Substitutions in an antibody Fv directed at a bacterial translational repressor

The target was the cytotoxic translational repressor of a toxin-antitoxin stability system from Pseudomonadota.

Target sequence: MTVVGAGGVTILTIKRTERFKKDYRKLKPDLQHKTDQKLTSLLQNPRPPGLVFEKLKGYTRPDIYTIHITGNYKVALLIDGTTAILRRVADHNEIDRAP

Starting Fv, numbered sequentially along each chain: VH: QVQLVQSGAEVKKPGASVKVSCKASGYDFDDSNIHWVRQAPGQGLEWMGYIQVDSGDTKYHQNFKDRVTMTRDTSISTAYMELSRLRSDDTAVYYCARQPFFAVVGPGMDYWGQGTTVTVSS VL: DIVMSQSPSSLSASVGDRVTITCKSSQSLKYSEDSPDLLAWYQQKPGKSPKLLIYWASNRASGVPDRFSGSGSGTDFTLTISSLQPEDFATYYCQQYYSDYTFGQGTKLEIK

All structures and outcomes described here were computed predictions, not measurements.

1. The first variant carried VH P100D + VH F102G in CDR-H3. VH P100 had no stable contact with the target, whereas VH F102 rested against target I14, R16, L39 and L86. Predicted binding was essentially unchanged, and the starting design remained the current lead. The glycine only grazed target I14, and the aspartate found no partner. A salt bridge appeared between VL D34 and target K34, while the backbone hydrogen bond from VH A103 to target T40 was lost. The phenyl ring therefore seemed dispensable, although opposing effects may have cancelled.

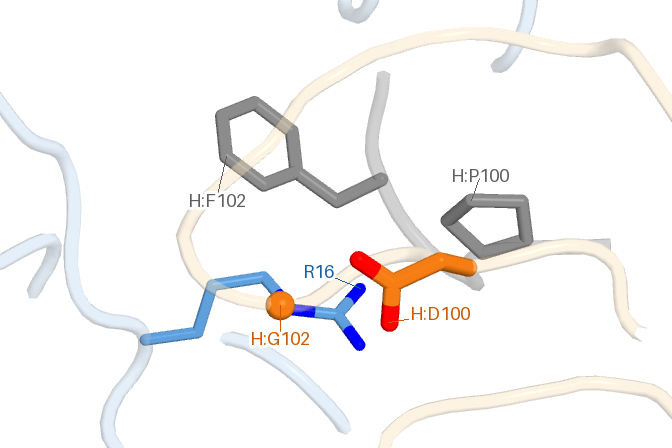
VH P100D + VH F102G near target R16, with the old binder laid onto the new pose, old side chains in gray, new ones in orange and target residues in blue. Throughout, dashed lines are the polar contacts of just the one model drawn; the text counts only contacts that most of the models share.

2. VH F101I + VH F102G + VH A103G altered consecutive CDR-H3 residues. VH F101 had lain against target R16 and Y24, VH F102 against target I14, R16, L39 and L86, and the VH A103 backbone had bonded to target T40. The combination was predicted to boost binding and became the current lead. Isoleucine kept the contacts of the ring it replaced, VH G102 touched the target only lightly, and VH G103 added a main-chain to main-chain hydrogen bond with target T40. VH D31 also settled against target R16. A smaller, more flexible loop probably let the backbone approach the target helix, though no single substitution could be credited.

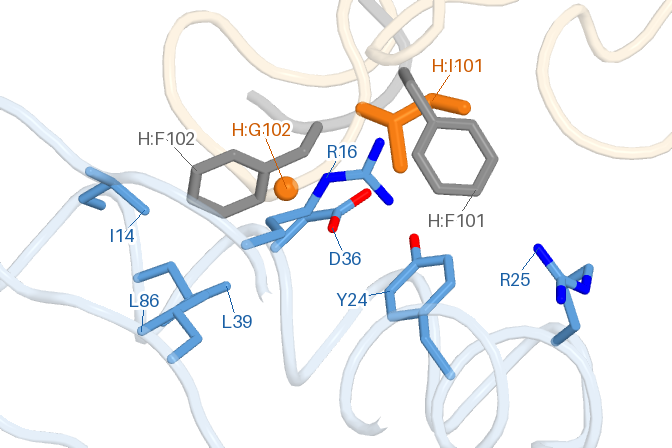
VH F101I + VH F102G with target I14, R16, Y24, R25, D36, L39 and L86.

3. In VH I101F + VH P107R, the original phenylalanine replaced the isoleucine beside target R16 and Y24, and arginine replaced a CDR-H3 proline that brushed target H33. Predicted binding was weaker, so neither was kept. The ring lay against target Y24 and R25, the backbones of VH F101 and VH G102 bonded to target R16, and VH R107 just reached target T40. These contacts did not explain the decline. Added positive charge near a basic surface, or loss of the proline's rigidity, may have contributed.

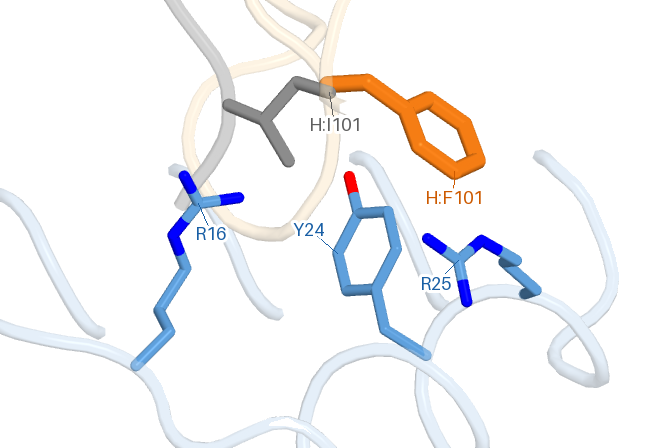
VH I101F with target R16, Y24 and R25.

4. VH N33D + VH P100D placed aspartates in CDR-H1 and CDR-H3, at positions that had made no lasting target contact. Predicted binding was much stronger, and the variant became the current lead. VH D33 formed a salt bridge with target R25, and VH D100 with target R16. VH I101 also reached target R25 and the VH G102 backbone bonded to target R16, although VH D30 now sat near the like-charged target E18. Pairing with the arginines was the likely benefit. VH P100D had formed no such bridge in the first variant, suggesting that its role depended on the remodelled loop or on VH D33.

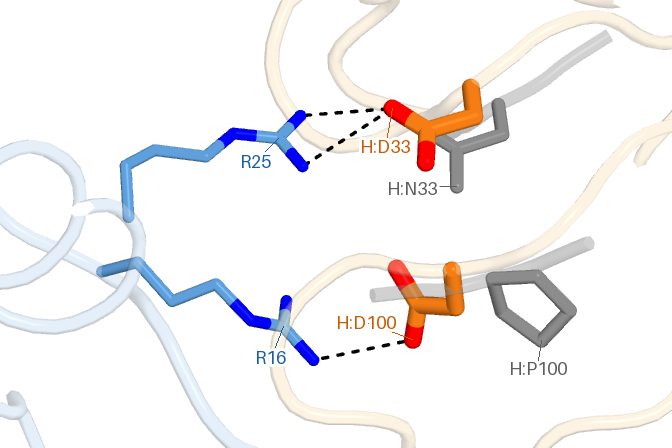
VH N33D + VH P100D with target R16 and R25.

5. The next variant was VH V104L + VL W56Q. VH V104, in CDR-H3, had nestled against target I14 and L43 with its backbone bonded to target T40, while VL W56, in CDR-L2, covered target D36, Q37 and T40. The pair was predicted to diminish binding greatly and was discarded. Leucine made only glancing contact with target I14 and L43, and glutamine retained only target Q37. A poorer hydrophobic fit, loss of the broad indole surface, or both apparently outweighed the separation of VH D30 from target E18.

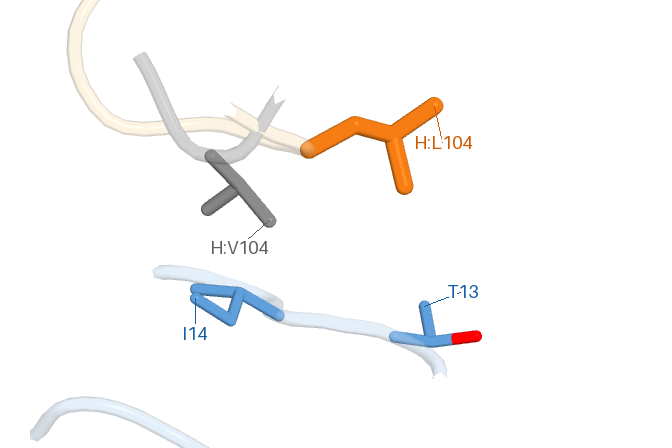
VH V104L near target T13 and I14, with the old binder laid onto the new pose.

6. VH D100S + VL D34P + VL Y55F replaced the aspartate paired with target R16, the CDR-L1 aspartate paired with target K34, and a framework tyrosine that skimmed target T40. Predicted binding was far weaker, leaving the current lead in place. Both salt bridges disappeared: the serine and phenylalanine had no stable partners, and the proline merely brushed target K34 and Q37. New hydrogen bonds from VL S32 to target D30 and K34 seemingly could not make up for the lost charge pairing.

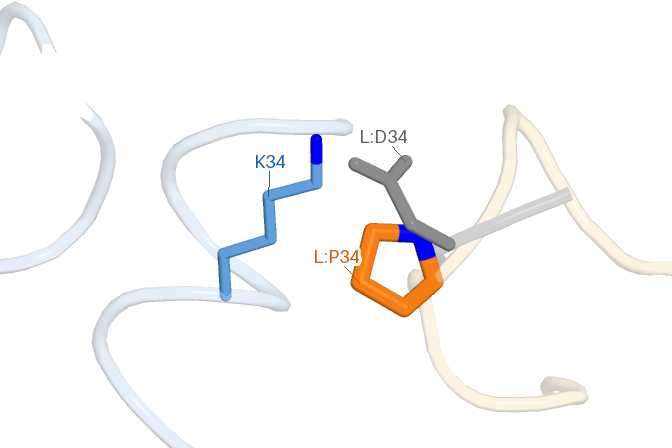
VL D34P with target K34.

7. In VH S32A + VH V105A + VL S35T, the outgoing VH S32 had lightly touched target R25, VH V105 had no regular partner, and VL S35 in CDR-L1 had hydrogen-bonded to target D30. The set was predicted to diminish binding and was not retained. Threonine leaned against target D30 and K34 without that bond, VH A32 lost contact, and VH A105 grazed target T40. The missing hydrogen bond was a plausible cause, though the VH substitutions could also have altered loop shape.

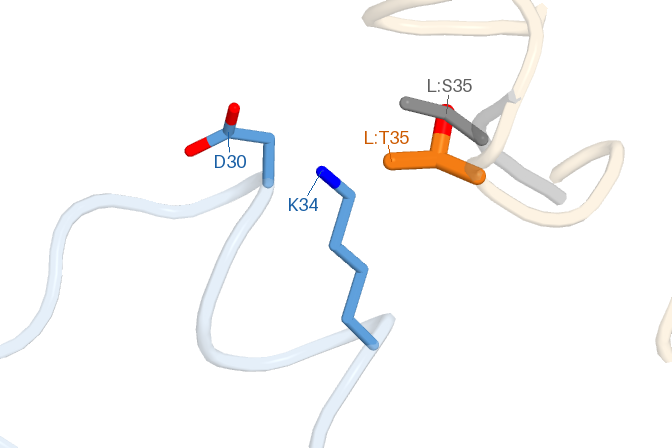
VL S35T with target D30 and K34.

8. VH D30T + VH G108T changed the CDR-H1 aspartate lying near target E18 and a CDR-H3 glycine with no persistent target contact. Predicted binding was stronger, making this the current lead. VH T30 hydrogen-bonded to target K21 through both its side chain and its backbone, while VH T108 still had no partner. Exchanging a repulsive charge for a neutral hydrogen-bonding group probably helped, although an indirect effect of VH T108 could not be excluded.

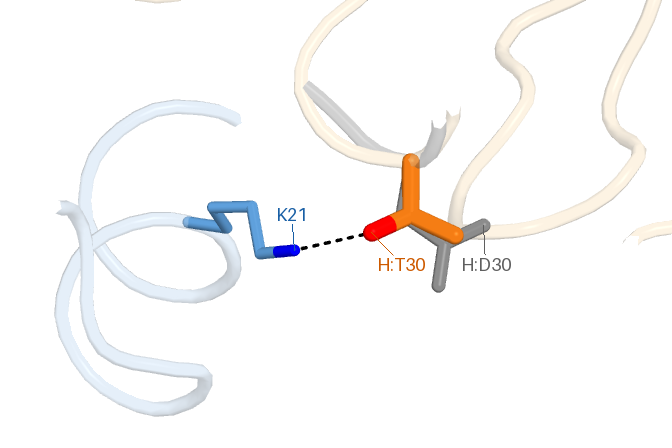
VH D30T with target K21.

9. VH V104S + VL S35I put a polar residue where valine had met target I14, L39 and L43, and a nonpolar one where serine had bonded to target D30. Together they were predicted to diminish binding sharply, and both were dropped. VH S104 offered only a backbone hydrogen bond to target T40, while VL I35 lay across target D30, H33 and K34. VH G103 lost its bond to target D36, and VL P36 its contact with target H33. Each new side chain appeared chemically mismatched to its surroundings.

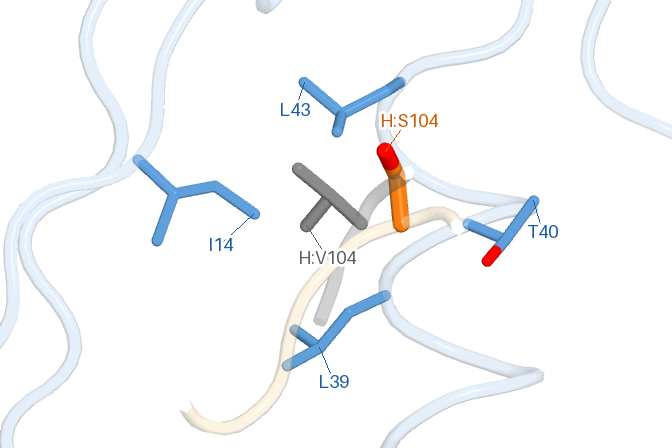
VH V104S with target I14, L39, T40 and L43.

10. VH T30E + VH D54Y replaced the threonine bonded to target K21 and the CDR-H2 aspartate paired with target R25. Predicted binding was much weaker, and the current lead stood. Glutamate scarcely reached target R25, and tyrosine lay against that arginine, which lost its contact with VH Q52. A new salt bridge from VH D28 to target K21 and contact between VL Y31 and target H33 did not compensate. Placement of the acidic groups probably mattered, since the net charge had not changed.

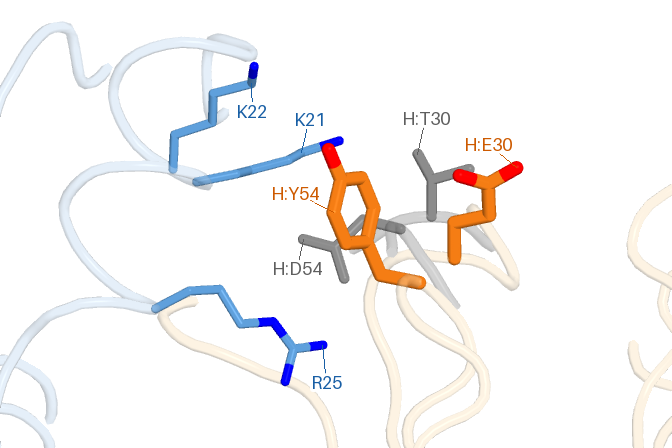
VH T30E + VH D54Y with target K21, K22 and R25.

11. VH D31N + VH G103N introduced asparagines into CDR-H1 and CDR-H3. VH D31 had formed salt bridges with target R16 and K21, and the VH G103 backbone had bonded to target D36 and T40. The variant was predicted to diminish binding substantially and was set aside. VH N31 made only a hydrogen bond to target K21, VH N103 sat loosely by target R16, D36 and T40, and VH T30 lost its backbone bond to target K21. The neutral amide was probably a poor stand-in for the carboxylate, and added bulk may have displaced the CDR-H3 backbone.

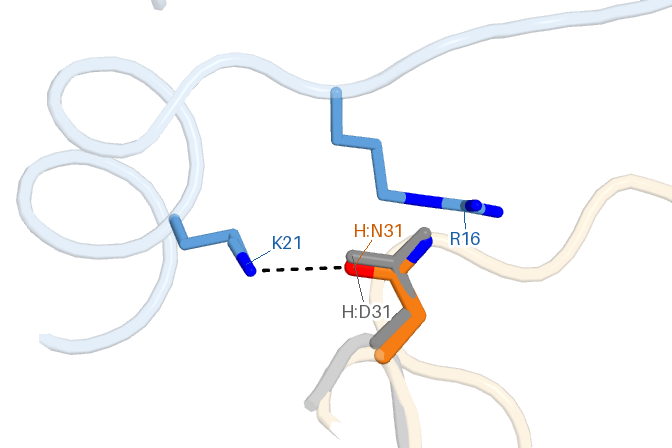
VH D31N with target R16 and K21.

12. VH D54Q + VL S35H changed the residues that had made a salt bridge to target R25 and a hydrogen bond to target D30, respectively. Predicted binding was far weaker, and neither was carried forward. The complex could not be modelled reliably, so no new contacts could be assigned. Loss of those polar interactions would fit earlier variants at both positions, but remained an inference.

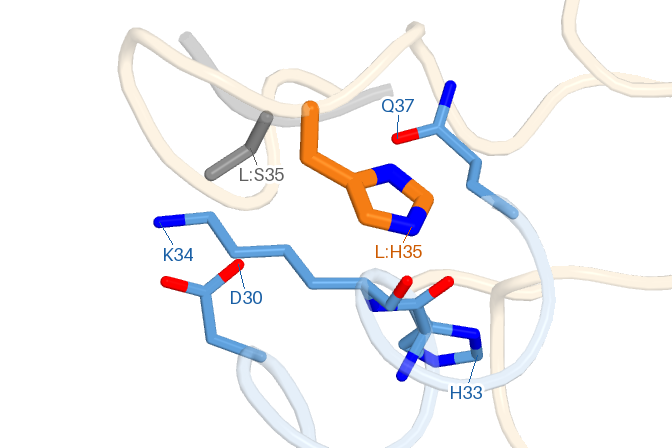
VL S35H near target D30, H33, K34 and Q37, with the variant laid onto the earlier design's pose.

13. In VH V104K + VL L38Q, lysine replaced the valine seated among target I14, L39 and L43, and glutamine replaced a CDR-L1 leucine adjoining target H33. These substitutions were predicted to diminish binding severely, and the current lead was retained. No dependable binding orientation emerged. Burying a charge in a hydrophobic patch would be costly, although this could not be separated from loss of the leucine.

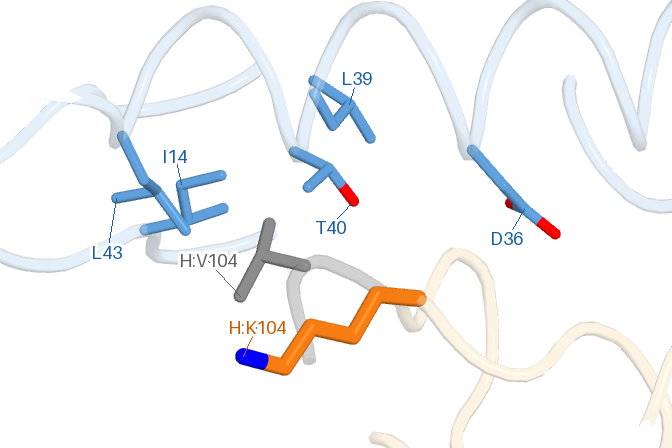
VH V104K with target I14, D36, L39, T40 and L43.

14. VH G102L + VH G103A added side chains to glycines whose backbones had bonded to the target, the first at R16 and the second at D36 and T40. Predicted binding was weaker, so the glycines stayed. Leucine contacted target R16, F20, Y24 and L39, and alanine met target D36, but the backbone bonds at both positions were gone. The VH I101 backbone switched from target R16 to Y24, while VL Y31 gained contact with target H33 and VL S32 bonded to target K34. The extra packing seemed not to repay the disturbed hydrogen bonding.

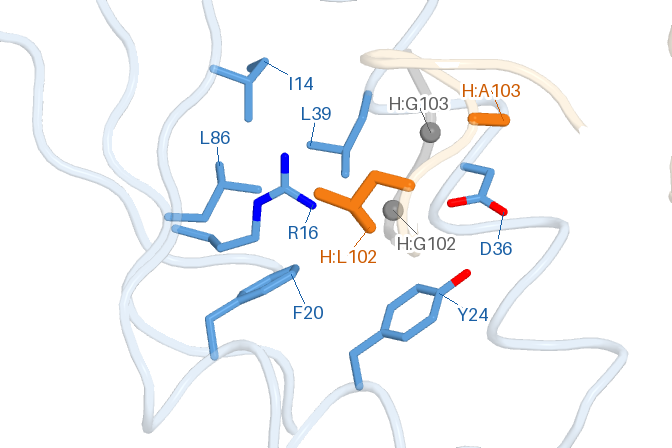
VH G102L + VH G103A with target I14, R16, F20, Y24, D36, L39 and L86.

15. VH V104Q + VL S35K + VL P36H replaced the valine against target I14, L39 and L43, the serine bonded to target D30, and a CDR-L1 proline resting on target H33 and Q37. Predicted binding was much weaker, and the variant was discarded. Its placement was too uncertain for contacts to explain the result, though a polar amide was presumably ill suited to the valine's hydrophobic site.

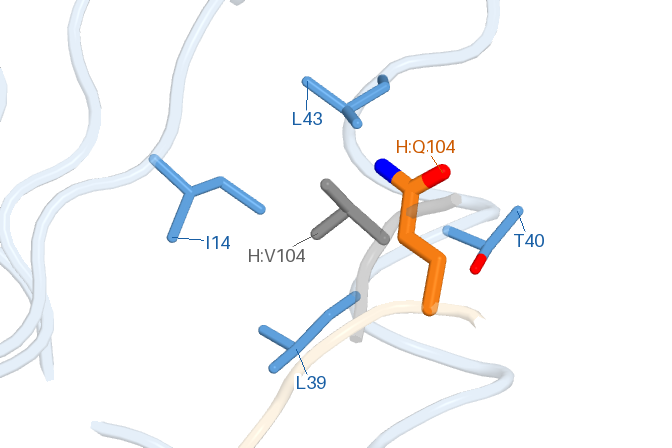
VH V104Q with target I14, L39, T40 and L43.

The best design overall was variant 8, whose predicted binding was far stronger than that of the starting Fv and whose interface was modelled with confidence. It carried VH D30T + VH N33D + VH P100D + VH F101I + VH F102G + VH A103G + VH G108T, with VL unchanged.

Final sequence: VH: QVQLVQSGAEVKKPGASVKVSCKASGYDFTDSDIHWVRQAPGQGLEWMGYIQVDSGDTKYHQNFKDRVTMTRDTSISTAYMELSRLRSDDTAVYYCARQDIGGVVGPTMDYWGQGTTVTVSS VL: DIVMSQSPSSLSASVGDRVTITCKSSQSLKYSEDSPDLLAWYQQKPGKSPKLLIYWASNRASGVPDRFSGSGSGTDFTLTISSLQPEDFATYYCQQYYSDYTFGQGTKLEIK

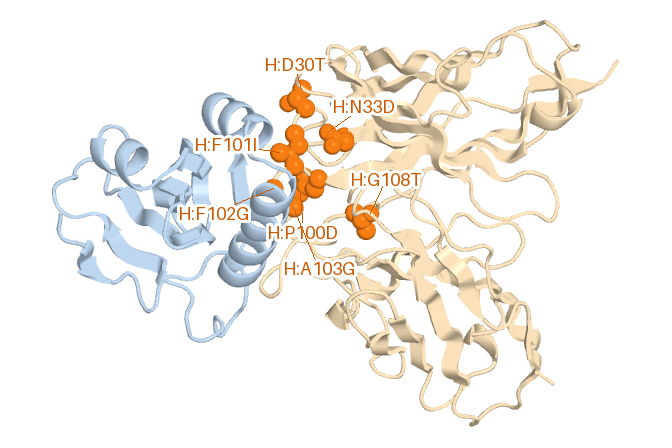
The whole final complex, with the target in pale blue, the binder in pale orange and side chains that differ from the start as orange spheres.

The predictions favored a binder that met target R16, K21 and R25 with aspartates at VH 31, 33, 54 and 100, but with neutral threonine at VH 30, near target E18. In CDR-H3 they favored isoleucine at VH 101 against target Y24, glycines at VH 102 and 103 for backbone bonding to target R16, D36 and T40, and a compact valine at VH 104 against target I14, L39 and L43. On the light chain, the preferred design kept VL D34 and VL S35 as polar partners of target K34 and D30, while VL Y31, P36, L38 and W56 supplied aromatic and aliphatic surface along the target helix from P29 to T40.

Because substitutions were always made in combination, these preferences at individual positions remained inferences. Within that limit, the predictions argued against neutralizing the paired aspartates, enlarging the glycines at VH 102 and 103 or the serine at VL 35, exchanging the VL packing residues for polar ones, and placing a longer, polar or charged side chain at VH 104.